Side-chain requirements of an antibody site on a bacterial quinol monooxygenase

The site studied on this bacterial quinol monooxygenase posed a problem of mixed chemistry. Its helices, loops and strand presented acidic side chains close beside leucine, methionine and phenylalanine, so that an antibody had to cover a nonpolar surface while accommodating the charges around it. All structures and binding outcomes described here were computed, and none was measured experimentally.

The target sequence was: MAEGHLHTLVTLRAQPDRVEELRETLLGLFEATRAEPGSVSYHLWQNREDPTEFTFVEAWRDEDALAAHFETDHIQEALTRMPDLLAADMELRQYDFLA

The starting antibody variable domains were: VH: EVKLHQSGAELVNPGASVKISCKAPGYSFIFFLIEWVKQRPGHGLEWIGEIIPVVDRINYNEKFKDKATFTADTSSNTAYMQLSSLTSDDSAVYYCAKWFPGYWGQGTTVTVSS VL: DIELTQSPSSMYASLGERVTITCKASQDISNKLNWFQQKPGKSPKTLIYHATNLMDGVPSRFSGSGSGQDYSLIISSLEFEDMGIYYCLQLDSKPFTFGGGTKLELK

The two are predicted to dock like this:
């Protein structure tokens, strides 16, 4: 039942000349992330009106699963590349499922 | 490359507290898993614990649970470790680090006077 | 806690020599092992992560190998700047633990 899961949005904004590099970096996270025991769903969307904006749409089994996700090698290694790719601070928002 | 910059050396009295800072690059700071390490001659290196600010997750090495307190200030991209009830055993060089792949701060020497 | 046993604890080597430093874990750590170098009075510098991956800017004479419980750091041809203390670090299970170090000195 999705009501017990933690839902999150992570928004990233690429530097204008780094859009493709950021997209490739983010897509590279999928295999390892979807193999995490706590990952329920993991999707990446790109804003149609602003192609520099990417949003992960995620569901996790619980808060511990989200924390474990950020403790993984693949996420922490990818984060070291973000200063060279991003134009703005990354944002994370956590949601309760309502309907 | 991730550059971690730590606060300067501290000379402190027994029983006091000290707070060490670790400034990290912006944009992704709140998502960083920031590690804290103690290095003391004759005792090697010891992992103190870690913090991930964005999810308010702190993992302490049980050995240090009553000694160290981690906090973070997202507005300044700075992580902090406070060491309390200082004794001579707390005299050491303390590092902040990020393991994946692996970056180290320059170290902060704490000397507890006798 | 996972124990890491480094061998040797210290060694002398000549310039141009192939150097091998080993790290044995008390249990399988699934290649979650970093190698780092520390020179006197300096902060540590990571050389290898995930057992085999070379950090950017580290000379290609450094390499890592191994799996399970047994890991090695290899310097293919020793240079003067490689003197220092080498440590392994396991990142498989908390608390994370360090090897005791291997001091590498010029013969």
């Amino acid at each position: 039942m999705a009501e017990g899961h933690l839902h999150t949005l992570v928004t990233l904004r690429a530097q204008p000349d780094r859009v493709e590099e950021l997209r490739e970096t983010l897509l590279g996270l999928f295999e390892a992330t979807r193999a995490e025991p706590g990952s329920v769903s993991y999707h990446l969307w790109q804003n149609r009106e602003d192609p520099t904006e990417f949003t992960f749409v995620e569901a996790w089994r619980d808060e511990d699963a989200l924390a474990a996700h950020f403790e993984t090698d693949h996420i922490q290694e990818a984060l070291t590349r973000m200063p060279d790719l991003l134009a703005a601070d990354m944002e994370l928002r956590q949601y309760d499922f309502l309907a | 490359e991730v550059k971690l910059h730590q606060s300067g050396a501290e000379l402190v009295n027994p029983g006091a507290s000290v707070k060490i800072s670790c400034k990290a690059p912006g944009y992704s700071f709140i998502f960083f898993l920031i590690e804290w390490v103690k290095q003391r001659p004759g005792h090697g290196l010891e992992w103190i614990g870690e913090i991930i600010p964005v999810v308010d997750r702190i993992n302490y090495n049980e050995k240090f649970k009553d000694k160290a307190t981690f906090t973070a200030d997202t507005s300044s991209n700075t992580a902090y470790m406070q060491l309390s009830s200082l004794t001579s055993d707390d005299s050491a060089v303390y590092y902040c680090a990020k393991w994946f792949p692996g970056y180290w701060g320059q170290g902060t020497t704490v000397t507890v006077s006798s | 806690d996972i124990e890491l046993t480094q061998s040797p604890s210290s060694m002398y080597a000549s310039l141009g020599e192939r150097v091998t430093i080993t790290c044995k874990a008390s249990q399988d750590i699934s290649n979650k092992l970093n190698w780092f170098q520390q020179k006197p009075g300096k902060s540590p510098k990571t050389l290898i992560y995930h057992a085999t991956n070379l950090m950017d800017g580290v000379p290609s004479r450094f390499s890592g190998s191994g799996s399970g419980q047994d890991y090695s750091l290899i310097i293919s041809s020793l240079e003067f700047e490689d003197m220092g203390i080498y440590y392994c670090l396991q990142l498989d299970s908390k608390p994370f633990t360090f090897g005791g170090g291997t001091k590498l000195e010029l013969k």

Numbering runs sequentially along each chain and follows no antibody convention. Antibody residues are labelled heavy-chain or light-chain, and all others belong to the target. In the starting model, the first heavy-chain loop lay against target Phe70, Leu79 and the stretch from Leu86 to Met90. The second reached Asp64 and Glu71, while the third and the light chain met the helix bearing Asp73 and Glu77. Each variant was made from the current lead, initially the starting design, and compared with it.

(1) Replacement of light-chain tyrosine 49 with phenylalanine was predicted to do little to binding. This framework tyrosine had rested against target Glu77 and hydrogen-bonded to it, whereas phenylalanine, lacking the hydroxyl, kept no stable contact. The bond therefore appeared dispensable, and the starting design remained the current lead.

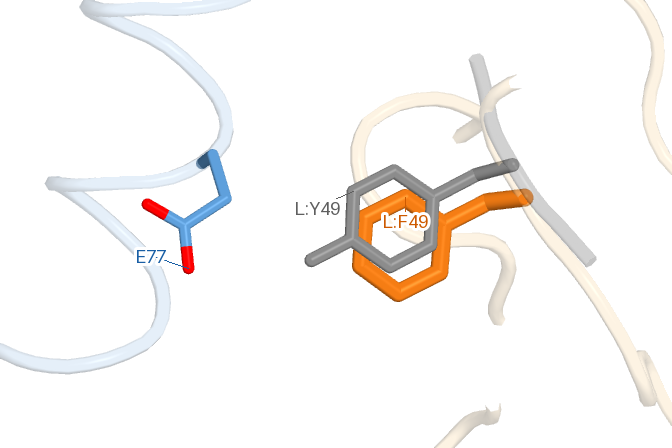
Light-chain tyrosine 49 to phenylalanine beside target Glu77, with the old side chain in gray, the new one in orange and the target in blue. Dashes in these pictures mark polar contacts in a single prediction; a bond that most other predictions lack is treated as absent in the text.

(2) With heavy-chain phenylalanine 31 changed to valine, modelled binding dropped. The ring, in the first loop, had lain against target Phe70, Leu79, Met90 and Leu92. Valine no longer reached Leu92, the backbone hydrogen bond to Gln76 disappeared, and heavy-chain Tyr27 exchanged its packing along Leu86 to Ala88 for Pro83. Valine was probably too small for this nonpolar patch and was not retained.

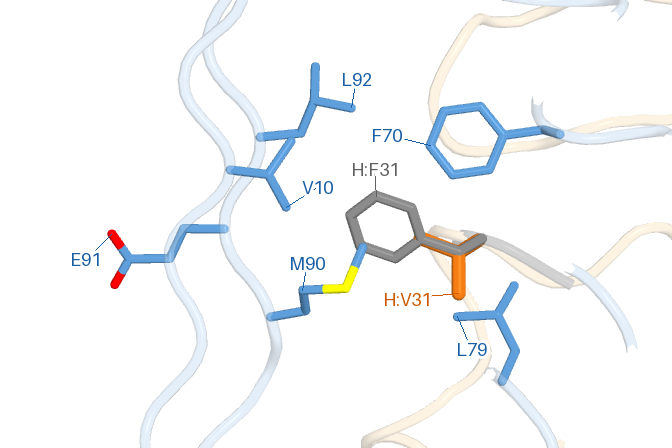
Heavy-chain phenylalanine 31 to valine among target Phe70, Leu79, Met90 and Leu92.

(3) The computed verdict on heavy-chain phenylalanine 32 to leucine was improved binding. Phenylalanine had packed against target Leu79, while leucine only grazed Leu79 and Gln76. Heavy-chain Pro25 now met Pro83 and heavy-chain Phe31 reached Val10, although heavy-chain Lys98 lost its hydrogen bond to the Gln76 backbone. A smaller but still hydrophobic side chain may have let the loop settle more closely. This variant became the current lead.

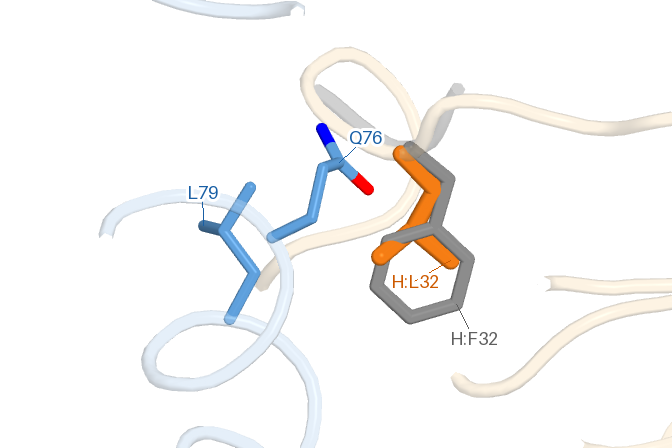
Heavy-chain phenylalanine 32 to leucine near target Gln76 and Leu79.

(4) The predicted interaction suffered in the variant carrying heavy-chain leucine 32 to proline. The light contact with target Gln76 and Leu79 vanished, and the antibody shifted. Heavy-chain Phe29 moved onto Leu86 to Ala88, while heavy-chain Val2, Pro25 and Tyr27 left Thr80, Pro83 and Leu86, respectively. Proline restricts the backbone and lacks an amide hydrogen, so it may have distorted the loop. Leucine was kept.

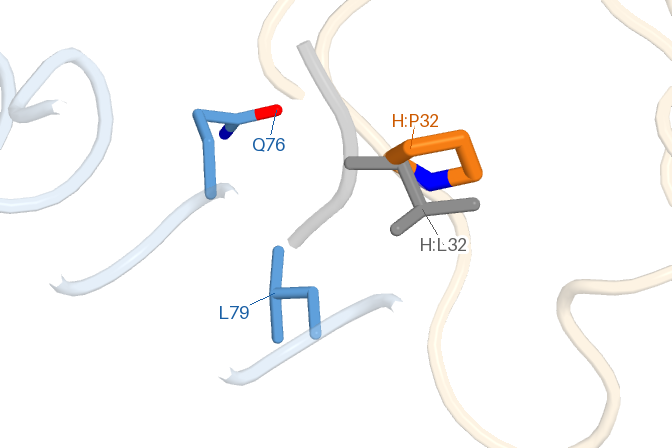
Heavy-chain leucine 32 to proline near target Gln76 and Leu79.

(5) For modelled binding, heavy-chain phenylalanine 31 to aspartate was severely detrimental. The ring had engaged target Val10, Phe70, Leu79, Met90 and Leu92, but aspartate held no lasting contact, and the antibody was displaced. Burying a carboxylate among nonpolar groups means stripping away its water without compensation, which plausibly compounded the loss of bulk. The current lead stood.

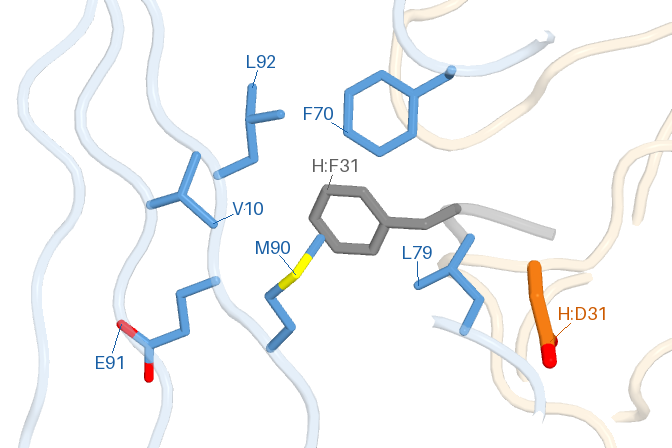
Heavy-chain phenylalanine 31 to aspartate with target Val10, Phe70, Leu79, Met90 and Leu92.

(6) Heavy-chain isoleucine 52 to threonine left predicted binding essentially unchanged. In the second loop, isoleucine had packed against target Phe70 and Glu71, which the smaller, polar threonine merely brushed. Heavy-chain Asn59 gained a hydrogen bond to Glu71, perhaps offsetting the lost packing. The replacement was not carried forward.

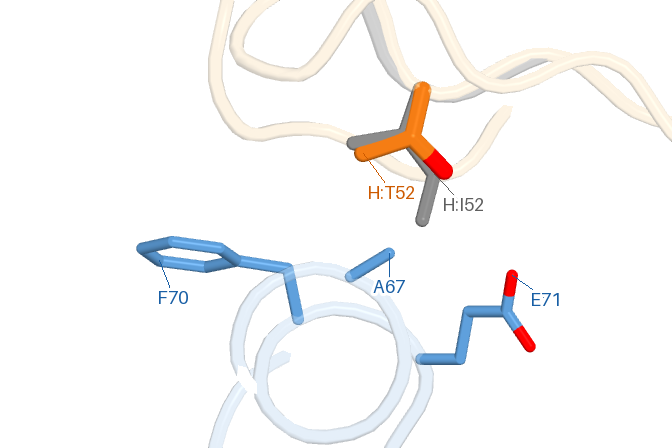
Heavy-chain isoleucine 52 to threonine beside target Ala67, Phe70 and Glu71.

(7) When heavy-chain serine 28 was changed to valine, binding rose in the model. Serine had hydrogen-bonded to the backbone of target Leu79 and touched Met82, whereas valine packed against Leu79 and Pro83. Heavy-chain Lys98 also recovered its bond to the Gln76 backbone. In these nonpolar surroundings, a small branched hydrocarbon was apparently worth more than the hydroxyl. This variant became the current lead.

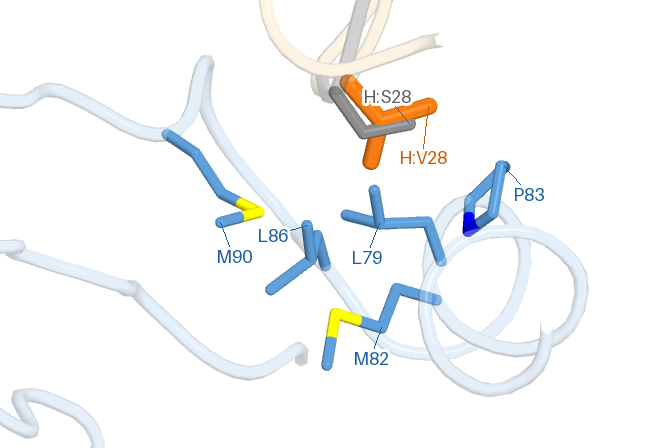
Heavy-chain serine 28 to valine among target Leu79, Met82 and Pro83.

(8) The prediction for light-chain asparagine 53 to lysine was unchanged binding. Neither side chain, in the second light-chain loop, made a persistent contact with the target. The added positive charge presumably lay too far from the acidic residues to help, and asparagine was kept.

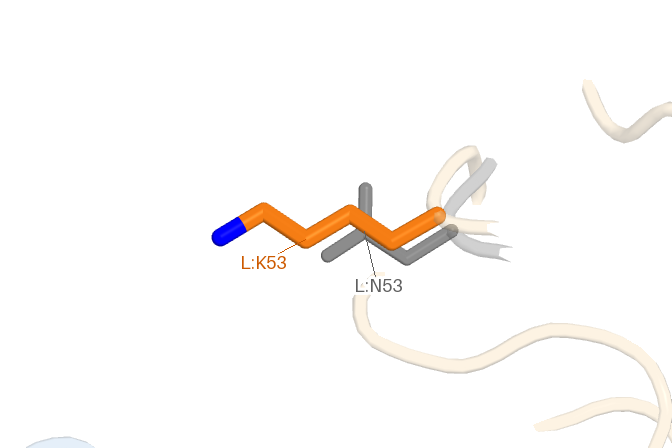
Light-chain asparagine 53 to lysine, with no target residue close enough to be drawn.

(9) With heavy-chain leucine 32 changed to serine, the computed interaction suffered greatly. Leucine packed against target Leu79 in the current lead, but serine scarcely reached Leu79 or Gln76. Heavy-chain Tyr27 lost its backbone hydrogen bond to Asp89, and heavy-chain Lys98 lost both its bond to the Gln76 backbone and its contact with Thr80. Despite new packing by heavy-chain Val28, the loop seemed to need some hydrophobic bulk at position 32. The current lead was unchanged.

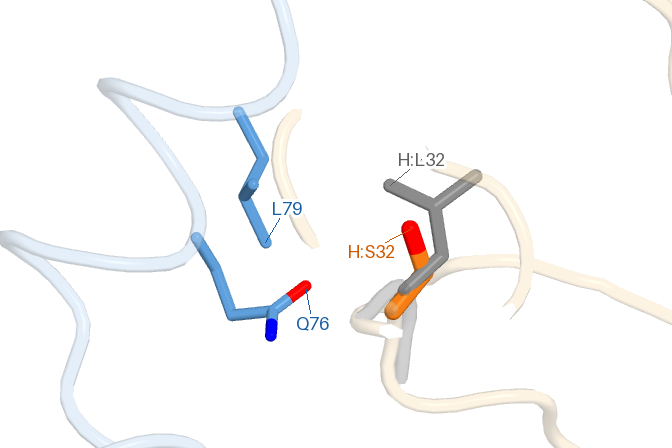
Heavy-chain leucine 32 to serine near target Gln76 and Leu79.

(10) Heavy-chain isoleucine 30 to proline and heavy-chain tryptophan 99 to methionine, introduced together, were predicted to be beneficial. The isoleucine had only skimmed target Met90, and neither the tryptophan nor the new residues held a steady contact. Elsewhere, heavy-chain Ile52 regained Glu71, and heavy-chain Phe100 traded a backbone hydrogen bond with Glu77 for packing against it. The contacts did not explain the gain, and neither replacement could be credited alone. Both entered the current lead.

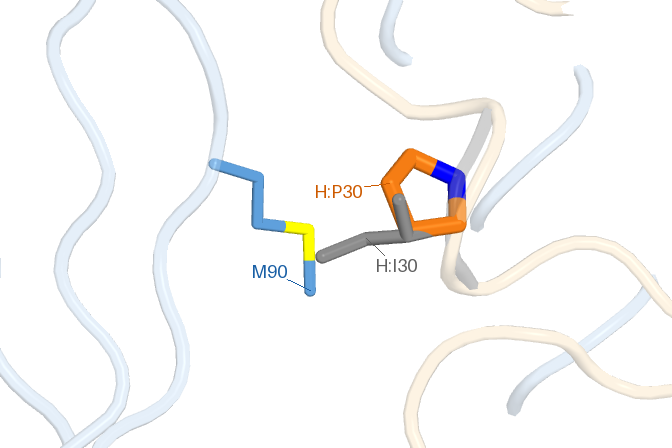
Heavy-chain isoleucine 30 to proline near target Met90.

(11) Heavy-chain phenylalanine 31 to valine, examined again in this background, was predicted to reduce binding sharply. Valine preserved the backbone hydrogen bond to target Gln76 and the packing against Phe70, Leu79 and Met90, but fell short of Glu91 and Leu92. Heavy-chain Tyr27 also lost its bond to the Ala87 backbone. Hydrophobic character without the reach of the ring again appeared insufficient, and phenylalanine stayed.

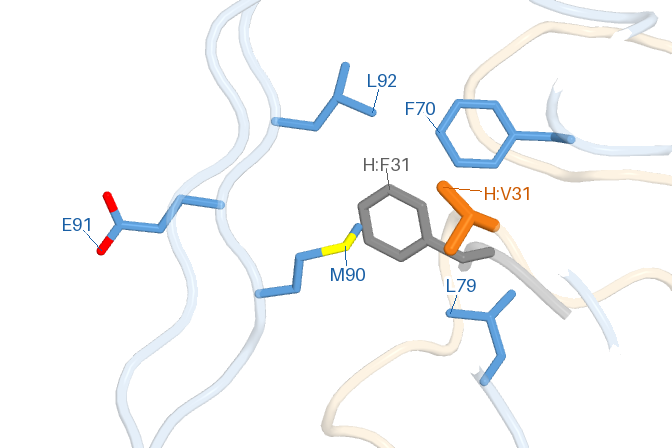
Heavy-chain phenylalanine 31 to valine with target Phe70, Leu79, Met90, Glu91 and Leu92.

(12) On changing heavy-chain valine 55 to isoleucine, modelled binding held steady. Valine, in the second loop, had contacted target Leu66, Ala67 and Phe70, and isoleucine kept Ala67 and Phe70 but lost Leu66. The extra carbon seemed to be tolerated without advantage, and valine was retained.

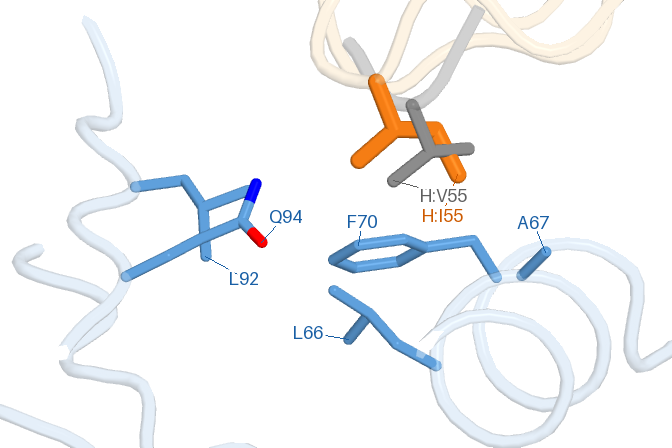
Heavy-chain valine 55 to isoleucine beside target Leu66, Ala67 and Phe70.

(13) The computed verdict on heavy-chain phenylalanine 31 to glutamate, combined with heavy-chain arginine 57 to lysine, was greatly reduced binding. Glutamate still touched target Phe70, Leu79 and Met90, but lost Glu91 and Leu92 and brought a charge into the nonpolar patch. Arginine had formed salt bridges with Asp64 and Glu71, of which lysine kept only the latter. This variant could not separate the two effects, and neither replacement was adopted.

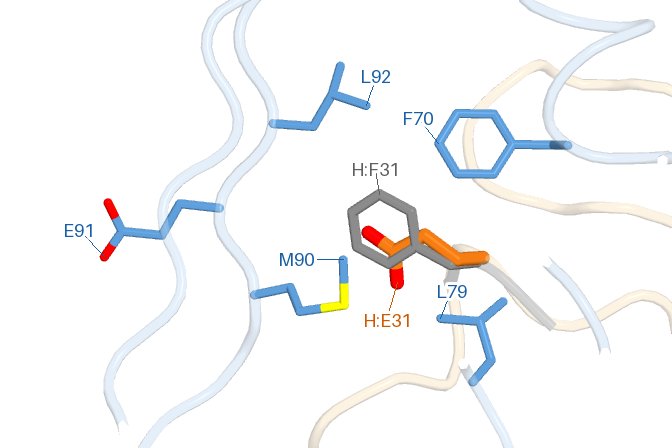
Heavy-chain phenylalanine 31 to glutamate among target Phe70, Leu79, Met90, Glu91 and Leu92.

(14) The predicted interaction was largely unaffected by heavy-chain arginine 57 to lysine alone. The salt bridges to target Asp64 and Glu71 gave way to glancing contact with Ala67 and Glu71. Such ion pairs may contribute little where water competes for the charges. By inference, the glutamate had caused most of the preceding variant's loss. Arginine remained in the current lead.

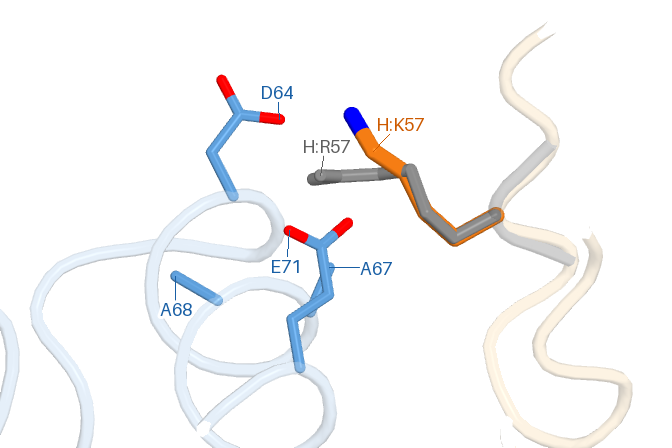
Heavy-chain arginine 57 to lysine near target Asp64, Ala67 and Glu71.

(15) As far as computed binding was concerned, light-chain histidine 50 to asparagine was neutral. Histidine, in the second light-chain loop, had lain against target Asp73 and hydrogen-bonded to it, while asparagine hardly touched it. This polar contact also seemed expendable, and the current lead stood.

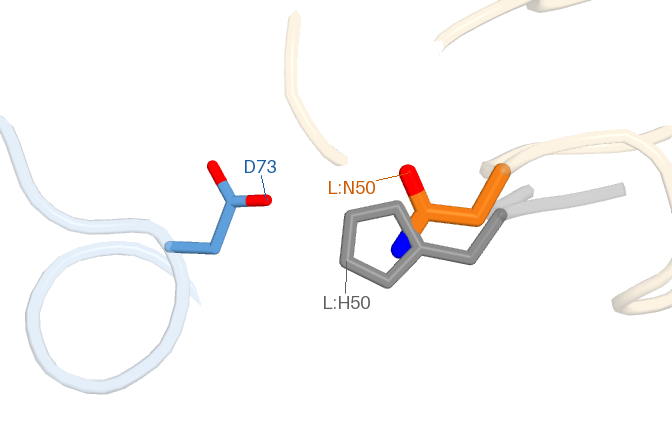
Light-chain histidine 50 to asparagine beside target Asp73.

The best design overall was the tenth variant, which carried heavy-chain Val28, Pro30, Leu32 and Met99 with the original light chain. It was predicted to bind far better than the starting design, and its interface was modelled with confidence.

Its sequences were: VH: EVKLHQSGAELVNPGASVKISCKAPGYVFPFLLIEWVKQRPGHGLEWIGEIIPVVDRINYNEKFKDKATFTADTSSNTAYMQLSSLTSDDSAVYYCAKMFPGYWGQGTTVTVSS VL: DIELTQSPSSMYASLGERVTITCKASQDISNKLNWFQQKPGKSPKTLIYHATNLMDGVPSRFSGSGSGQDYSLIISSLEFEDMGIYYCLQLDSKPFTFGGGTKLELK

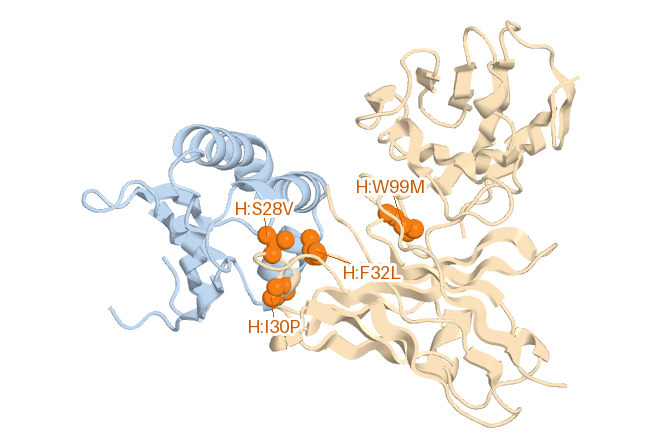
The final complex, with the target in pale blue, the antibody in pale orange and side chains that differ from the start as orange spheres.

Taken together, the predictions favored a closely fitted, hydrophobic first heavy-chain loop. They preferred a large aromatic side chain at heavy-chain position 31, spanning target Phe70, Leu79, Met90 and Leu92, a small nonpolar one at heavy-chain position 28 against Leu79 and Pro83, and leucine over phenylalanine at heavy-chain position 32. Heavy-chain Pro30 and Met99 were supported only as a pair. Heavy-chain Tyr27 along the Leu86 to Met90 stretch and heavy-chain Lys98 at Gln76 also belonged to the modelled interface, although neither was varied. Individual polar contacts with Asp64, Glu71, Asp73 and Glu77 could be given up at little predicted cost, and heavy-chain positions 52 and 55 tolerated modest changes. The predictions argued most clearly against a smaller or acidic side chain at heavy-chain position 31, and against proline or serine at heavy-chain position 32.